# Designing a minibinder for a sigma factor

The target is a sigma-70 family RNA polymerase sigma factor from Bacillaceae.

Target sequence: MTNVRETILEWFYLYSNDVYNFLVYYTCTTDVEDLVQEVFIKAGRGLHSYKNQSSPKTWLFTIARNTAIDKARKKETKISKNSTTFDERFWEQQT

Starting binder: SDRFLRAQYAIFKAILTGRVKEMRIEPNDAAGPGRYTVTVTDKDGNRNYVVLSKKDADQIRDLQ

The two are predicted to dock like this:
């Protein structure tokens, strides 16, 4: 078992409800199960870049916010297809 | 909600500790178009499921 895998399991156990509630608040919907999963998968993939510069919860919330923004932009692009060749979805994340 | 988070935790635990016995990904039309049920049975016989988009169901499969 790798340290990354043990860490992500621990963080899910400790923080997944907080991440869920944040995503409900941020997106104004309870349909956030995909986002919760994506947050923890992204956290695992980026854990090697995480150097304890923030608390684990803060880092997870940053990922959650960015994940929700990306999903909202994709939904907006799909809905507004007639008006949007513009949306490059430029978004900087420092992980 | 509590049921989803408990099921997701159990699924992640089985995958990340190498204890998946069986994983099935099946369309779930009752949950809406483009929704899939990911069912994981671990080596102790515990069965858990979550309903996700196809993209996110595939992400769980790729964790194996």
């Amino acid at each position: 078992m790798t340290n990354v895998r043990e860490t992500i399991l621990e963080w899910f156990y400790l923080y997944s409800n907080d991440v869920y509630n944040f995503l409900v608040y941020y997106t104004c919907t309870t349909d956030v199960e995909d986002l919760v999963q994506e947050v923890f998968i992204k956290a695992g993939r980026g854990l090697h870049s995480y150097k304890n510069q923030s608390s684990p919860k803060t880092w997870l919330f940053t990922i959650a916010r960015n994940t929700a923004i990306d999903k909202a932009r994709k939904k907006e692009t799909k809905i507004s297809k007639n008006s949007t060749t513009f949306d490059e979805r430029f978004w900087e994340q420092q992980t | 909600s509590d049921r989803f988070l408990r099921a997701q935790y159990a699924i992640f635990k089985a995958i990340l500790t190498g204890r998946v016995k069986e994983m099935r990904i099946e369309p779930n039309d009752a949950a809406g178009p483009g929704r899939y049920t990911v069912t994981v049975t671990d080596k102790d016989g515990n069965r858990n499921y979550v309903v996700l988009s196809k993209k996110d169901a595939d992400q769980i499969r790729d964790l194996q």

All structures here are computed, and each swap's effect is inferred from a predicted interface rather than measured.

## The binder's two helices

Problem: What happens when the starting binder, our first reference, changes A to P at position 57 and L to K at position 63?

Solution: The design is predicted to be very harmful, and no reliable complex emerges. Binder A57 has no stable target contact, but proline there may distort helix 2. Lysine also puts a charge where L63 rests against the target's hydrophobic I41. Either could be responsible.

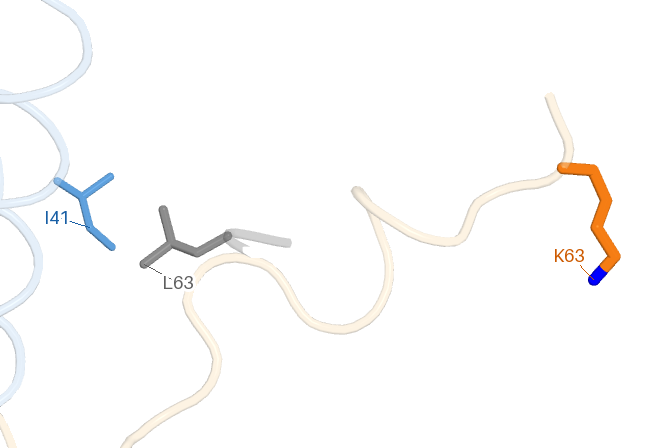
L to K at position 63 beside target I41, with the variant overlaid on the earlier pose (old side chain gray, new orange, target residues blue). Dashes in these pictures mark polar contacts in a single prediction; only those that persist from model to model count as bonds in the text.

Problem: What about F to W at position 12 and L to F at position 16, both in helix 1?

Solution: Predicted affinity is much higher, and this design becomes the reference. Binder F12 touches the target's F12 and Q37. Tryptophan also reaches I8, F40 and I41, suggesting that its larger ring fills a hydrophobic patch. Position 16 stays against target R5 and L9. Elsewhere, binder Q8 and Q59 gain hydrogen bonds to Q37, and L63 gains a backbone hydrogen bond to R5.

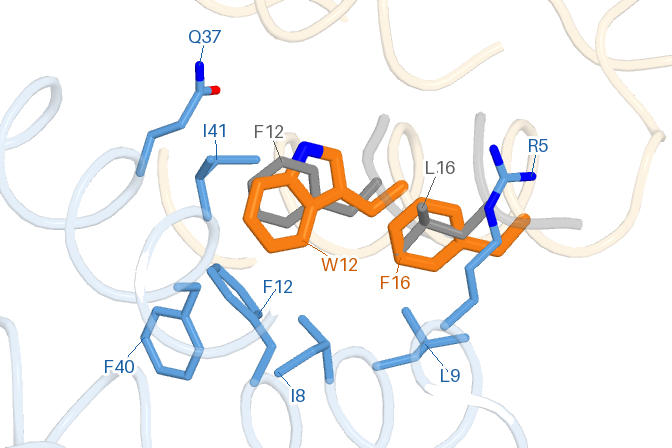
F to W at position 12 and L to F at position 16, with target R5, I8, L9, F12, Q37, F40 and I41.

Problem: How does the reference respond to S to K at position 1 and F to W at position 16?

Solution: The pair is expected to reduce affinity sharply, so it is dropped. At the binder's tip, a backbone hydrogen bond to target Y20 gives way to packing. W16 adds target I8 to its neighbours, yet binder L5 loses Y20 and L63 loses its bond to R5. The bulkier ring may be shifting the binder.

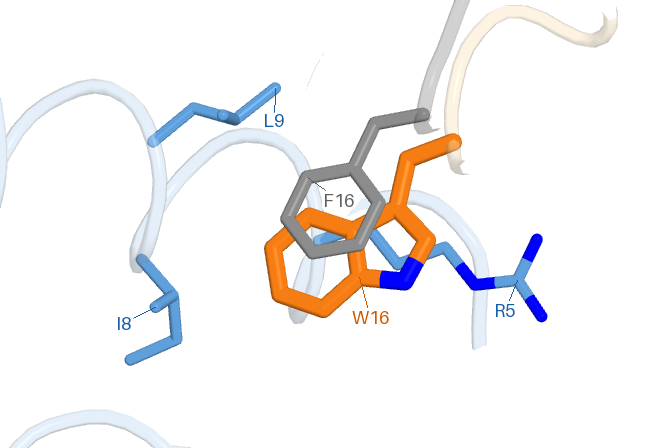
F to W at position 16, with target R5, I8 and L9.

Problem: What follows from W to A at position 12 and I to Q at position 60?

Solution: This design is far inferior by the score, with no dependable binding pose. Alanine cannot cover the patch beneath binder W12, and polar glutamine replaces the isoleucine lying against target Q37. Both swaps plausibly remove hydrophobic support.

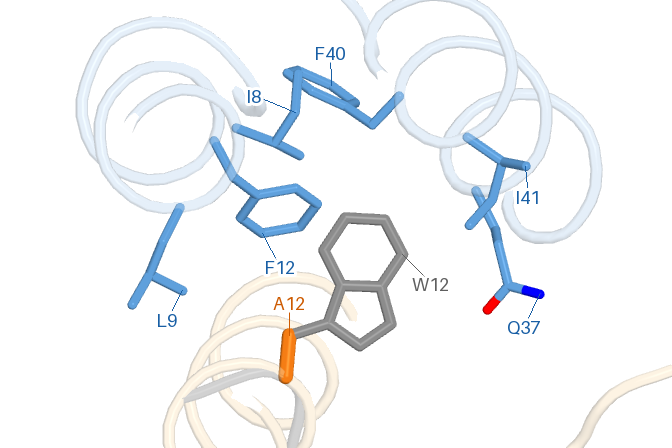
W to A at position 12, with the variant overlaid on the earlier pose, beside target I8, L9, F12, Q37, F40 and I41.

Problem: How do Y to F at position 9 and I to V at position 60 fare?

Solution: Predicted affinity is much lower, and the reference stands. Binder F9 keeps tyrosine's contacts with target L9, F12 and Y13. In helix 2, the shorter V60 only grazes target Q37, and binder Q59 loses its hydrogen bond there. Looser packing may contribute, but so may the missing hydroxyl.

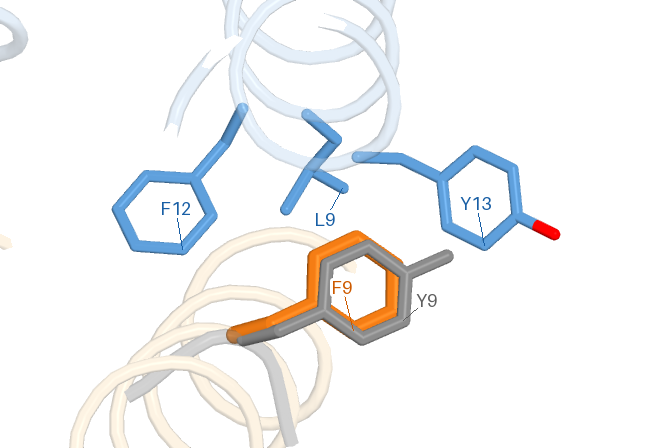
Y to F at position 9, with target L9, F12 and Y13.

## Around the target's D34 and Q37

Problem: What is the effect of S to N at position 53 and L to Y at position 63?

Solution: Together they are predicted to be very harmful and are discarded. In strand 3, binder S53 hydrogen-bonds to target D34 through both backbone and side chain, while the larger asparagine holds no stable contact. Y63 gives up target I41 and merely brushes R5. Binder L52 also leaves D34, and Q59 loses its bond to Q37.

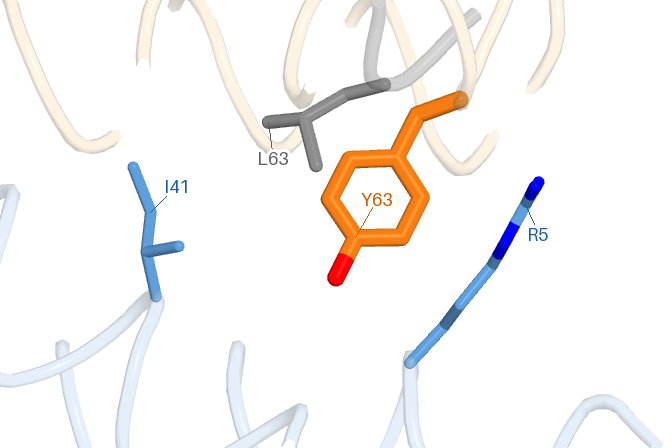
L to Y at position 63, with target R5 and I41.

Problem: Suppose Y to F at position 9 is paired with R to K at position 35?

Solution: The design is far inferior by the score and is set aside. The contacts do not explain why: binder F9 keeps its neighbours, and K35 in strand 2 forms salt bridges to target D31 as well as D34. Both designs with F9 fall sharply, hinting that the hydroxyl matters, though neither isolates it.

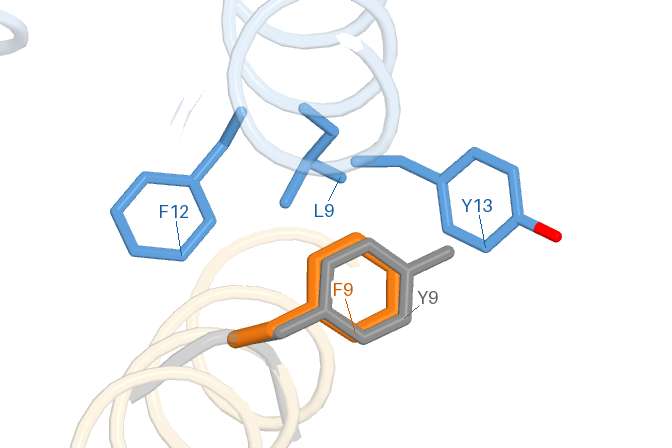
Y to F at position 9, beside target L9, F12 and Y13.

Problem: What do Q to M at position 8 and Q to L at position 59 do?

Solution: They are expected to reduce affinity, so the reference is unchanged. Both binder glutamines hydrogen-bond to target Q37, which their nonpolar replacements cannot do. M8 still lies against target F12 and Q37, but L59 leaves I41 and only skims Q37 and R45. The bonds may be lost with too little packing in return.

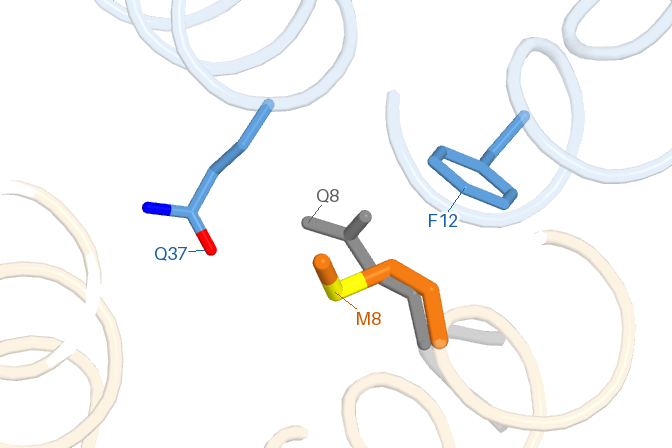
Q to M at position 8, with target F12 and Q37.

Problem: And Q to L at position 8 with K to A at position 13?

Solution: This pair is predicted to be helpful and forms the new reference. Binder L8 keeps target F12 and Q37 as neighbours without the hydrogen bond, so that bond appears dispensable. A13 touches target L9, as lysine does. Both new residues favor helices and may better suit this largely nonpolar surface.

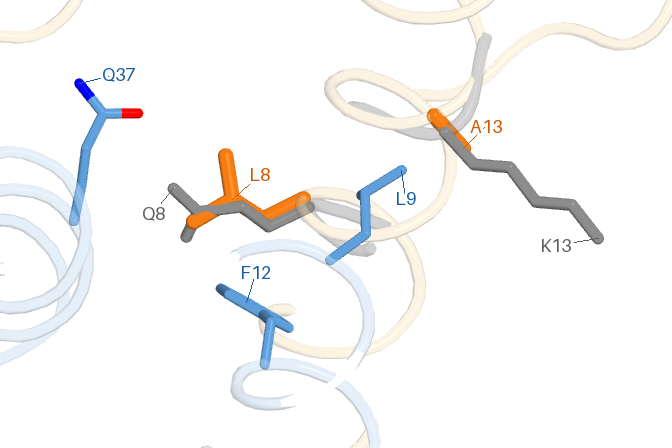
Q to L at position 8 and K to A at position 13, with target L9, F12 and Q37.

## Helix 2 and the acidic patch

Problem: What results from D to N at position 56 and I to G at position 60?

Solution: Predicted affinity is far lower, and neither swap is kept. Binder D56 sits near the like charges of target D34 and E38. Asparagine removes that charge and hydrogen-bonds to D34, which looks favorable. Glycine, however, nearly abandons target Q37 and tends to loosen helices, making it the likelier cause.

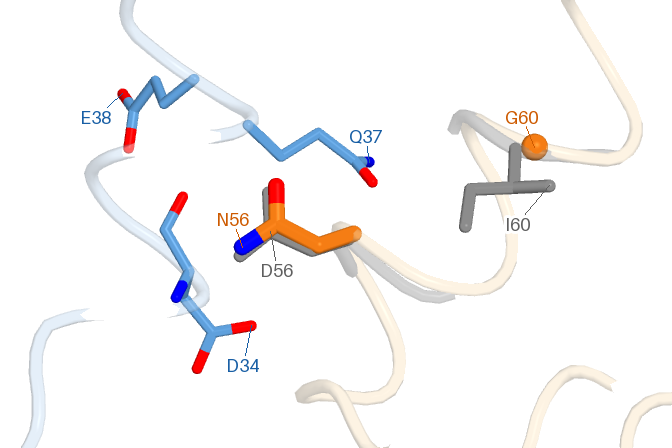
D to N at position 56 and I to G at position 60, with target D34, Q37 and E38.

Problem: How does a design with D to A at position 56 and Q to A at position 59 compare?

Solution: It is superior by the score and takes over as the reference. Binder A56 still touches target D34 and keeps the backbone hydrogen bond to Q37, without facing acid against acid. A59 has only slight contact with Q37 and I41, and binder W12 loses target F12. Relief of repulsion, perhaps with a steadier helix, may outweigh the lost packing.

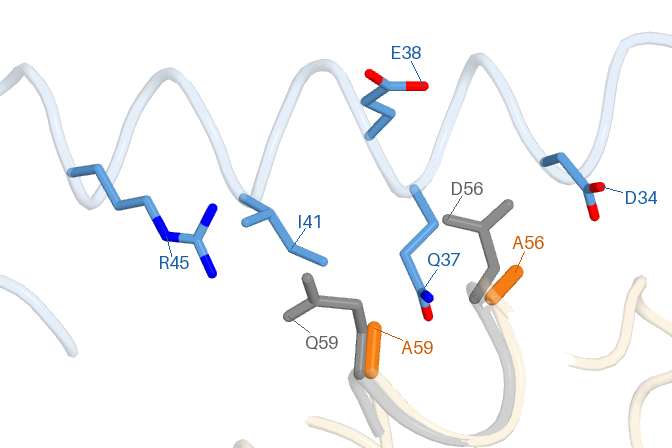
D to A at position 56 and Q to A at position 59, with target D34, Q37, E38, I41 and R45.

Problem: What comes of S to G at position 53 and A to V at position 59?

Solution: The swaps are predicted to be harmless but no help, so the reference stays. Binder G53 retains only the backbone hydrogen bond to target D34. V59 and L63 settle against target I41, and W12 regains target F12. These gains may offset the lost bond, or serine's hydroxyl may matter little.

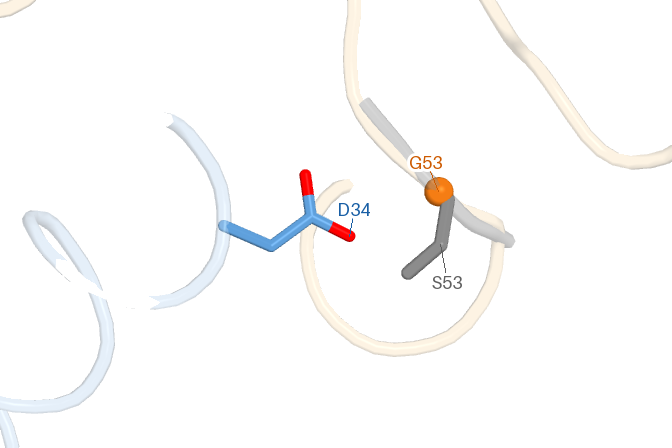
S to G at position 53, with target D34.

## Helix 1 and the hydrophobic patch

Problem: What happens with W to L at position 12 and A to N at position 56?

Solution: A large drop in affinity is expected, and the design is dropped. Binder L12 keeps target F40 and I41 but loses I8 and Q37, including tryptophan's hydrogen bond to Q37. N56 bonds to Q37 and the D34 backbone, and binder K55 gains a salt bridge to E38. Meanwhile, binder L5 and Y9 lose target Y20 and Y13 respectively. The new polar contacts apparently cannot make up for the disturbed packing.

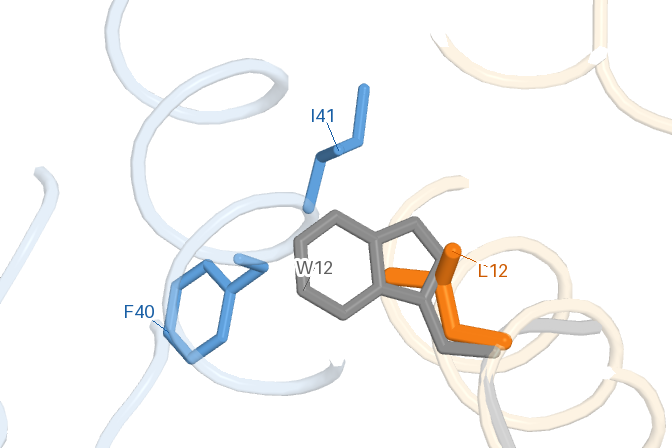
W to L at position 12, with the old binder overlaid on the new pose, beside target F40 and I41.

Problem: How about W to Y at position 12 and L to F at position 63?

Solution: These are predicted to be very harmful, leaving the reference in place. Binder Y12 lies against target F12 alone, away from I8, Q37, F40 and I41. F63 touches I41 but loses the backbone hydrogen bond to R5. An aromatic ring at position 12 seems insufficient without tryptophan's reach.

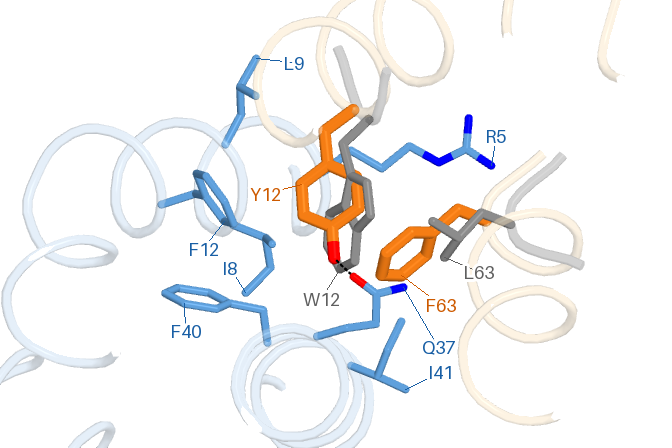
W to Y at position 12 and L to F at position 63, with target R5, I8, L9, F12, Q37, F40 and I41.

Problem: What is the outcome of F to L at position 16 and V to T at position 51?

Solution: Predicted affinity is about the same, and the reference is retained. Binder L16 keeps target R5 and L9 and adds a backbone hydrogen bond to R5. Position 51, in strand 3, has no lasting target contact either way. This suggests that the earlier gain from W12 and F16 comes mainly from tryptophan.

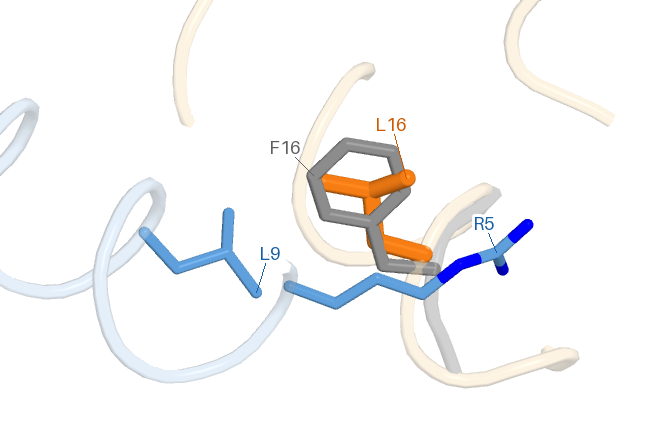
F to L at position 16, with target R5 and L9.

Problem: What do W to Q at position 12 and A to L at position 56 yield?

Solution: They yield a design far inferior by the score, which is not kept. Polar binder Q12 leaves target I8, F40 and I41 and only brushes L9, F12 and Q37, probably leaving the patch poorly covered. L56 lies against acidic D34 and E38 and loses the backbone bond to Q37, while binder L52 loses E33.

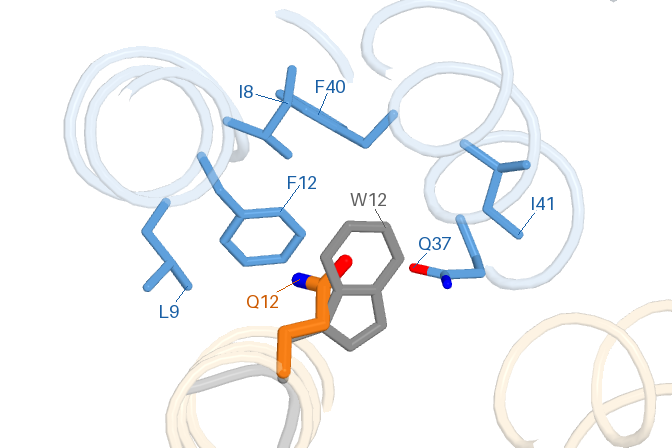
W to Q at position 12 and A to L at position 56, with target I8, L9, F12, Q37, F40 and I41.

## The whole interface

The best design carries L8, W12, A13, F16, A56 and A59. It is far superior to the start by the score, and its interface is predicted with confidence.

Final binder: SDRFLRALYAIWAAIFTGRVKEMRIEPNDAAGPGRYTVTVTDKDGNRNYVVLSKKAADAIRDLQ

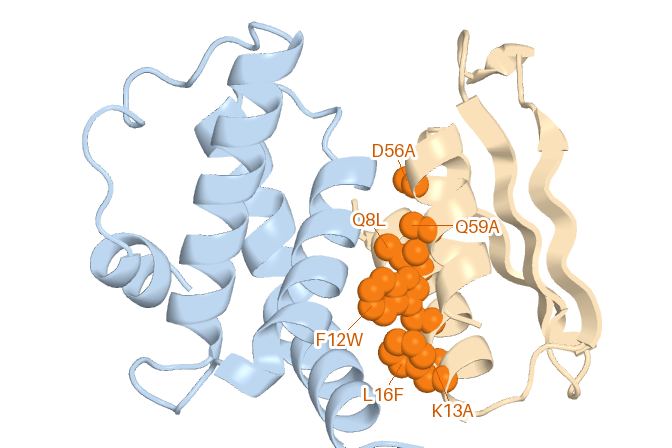
The final complex, with the target pale blue, the binder pale orange and side chains that differ from the start as orange spheres.

The predictions favor tryptophan at binder position 12, covering target I8, F40 and I41 and hydrogen-bonding to Q37. Every design that replaces it falls sharply. Along the same helix they favor L5, L8, Y9 and A13, with leucine or phenylalanine at position 16.

Near the target's acidic D34, they favor a small, uncharged residue at binder position 56, serine or glycine at 53, and keeping the R35 salt bridge. Further along helix 2, they favor alanine or valine at 59, isoleucine at 60 and leucine at 63.

The predictions argue against proline or glycine within helix 2, smaller or polar residues at 60, charged or aromatic residues at 63, and tryptophan at 16. Since all swaps come in pairs, these single-position preferences remain inferences.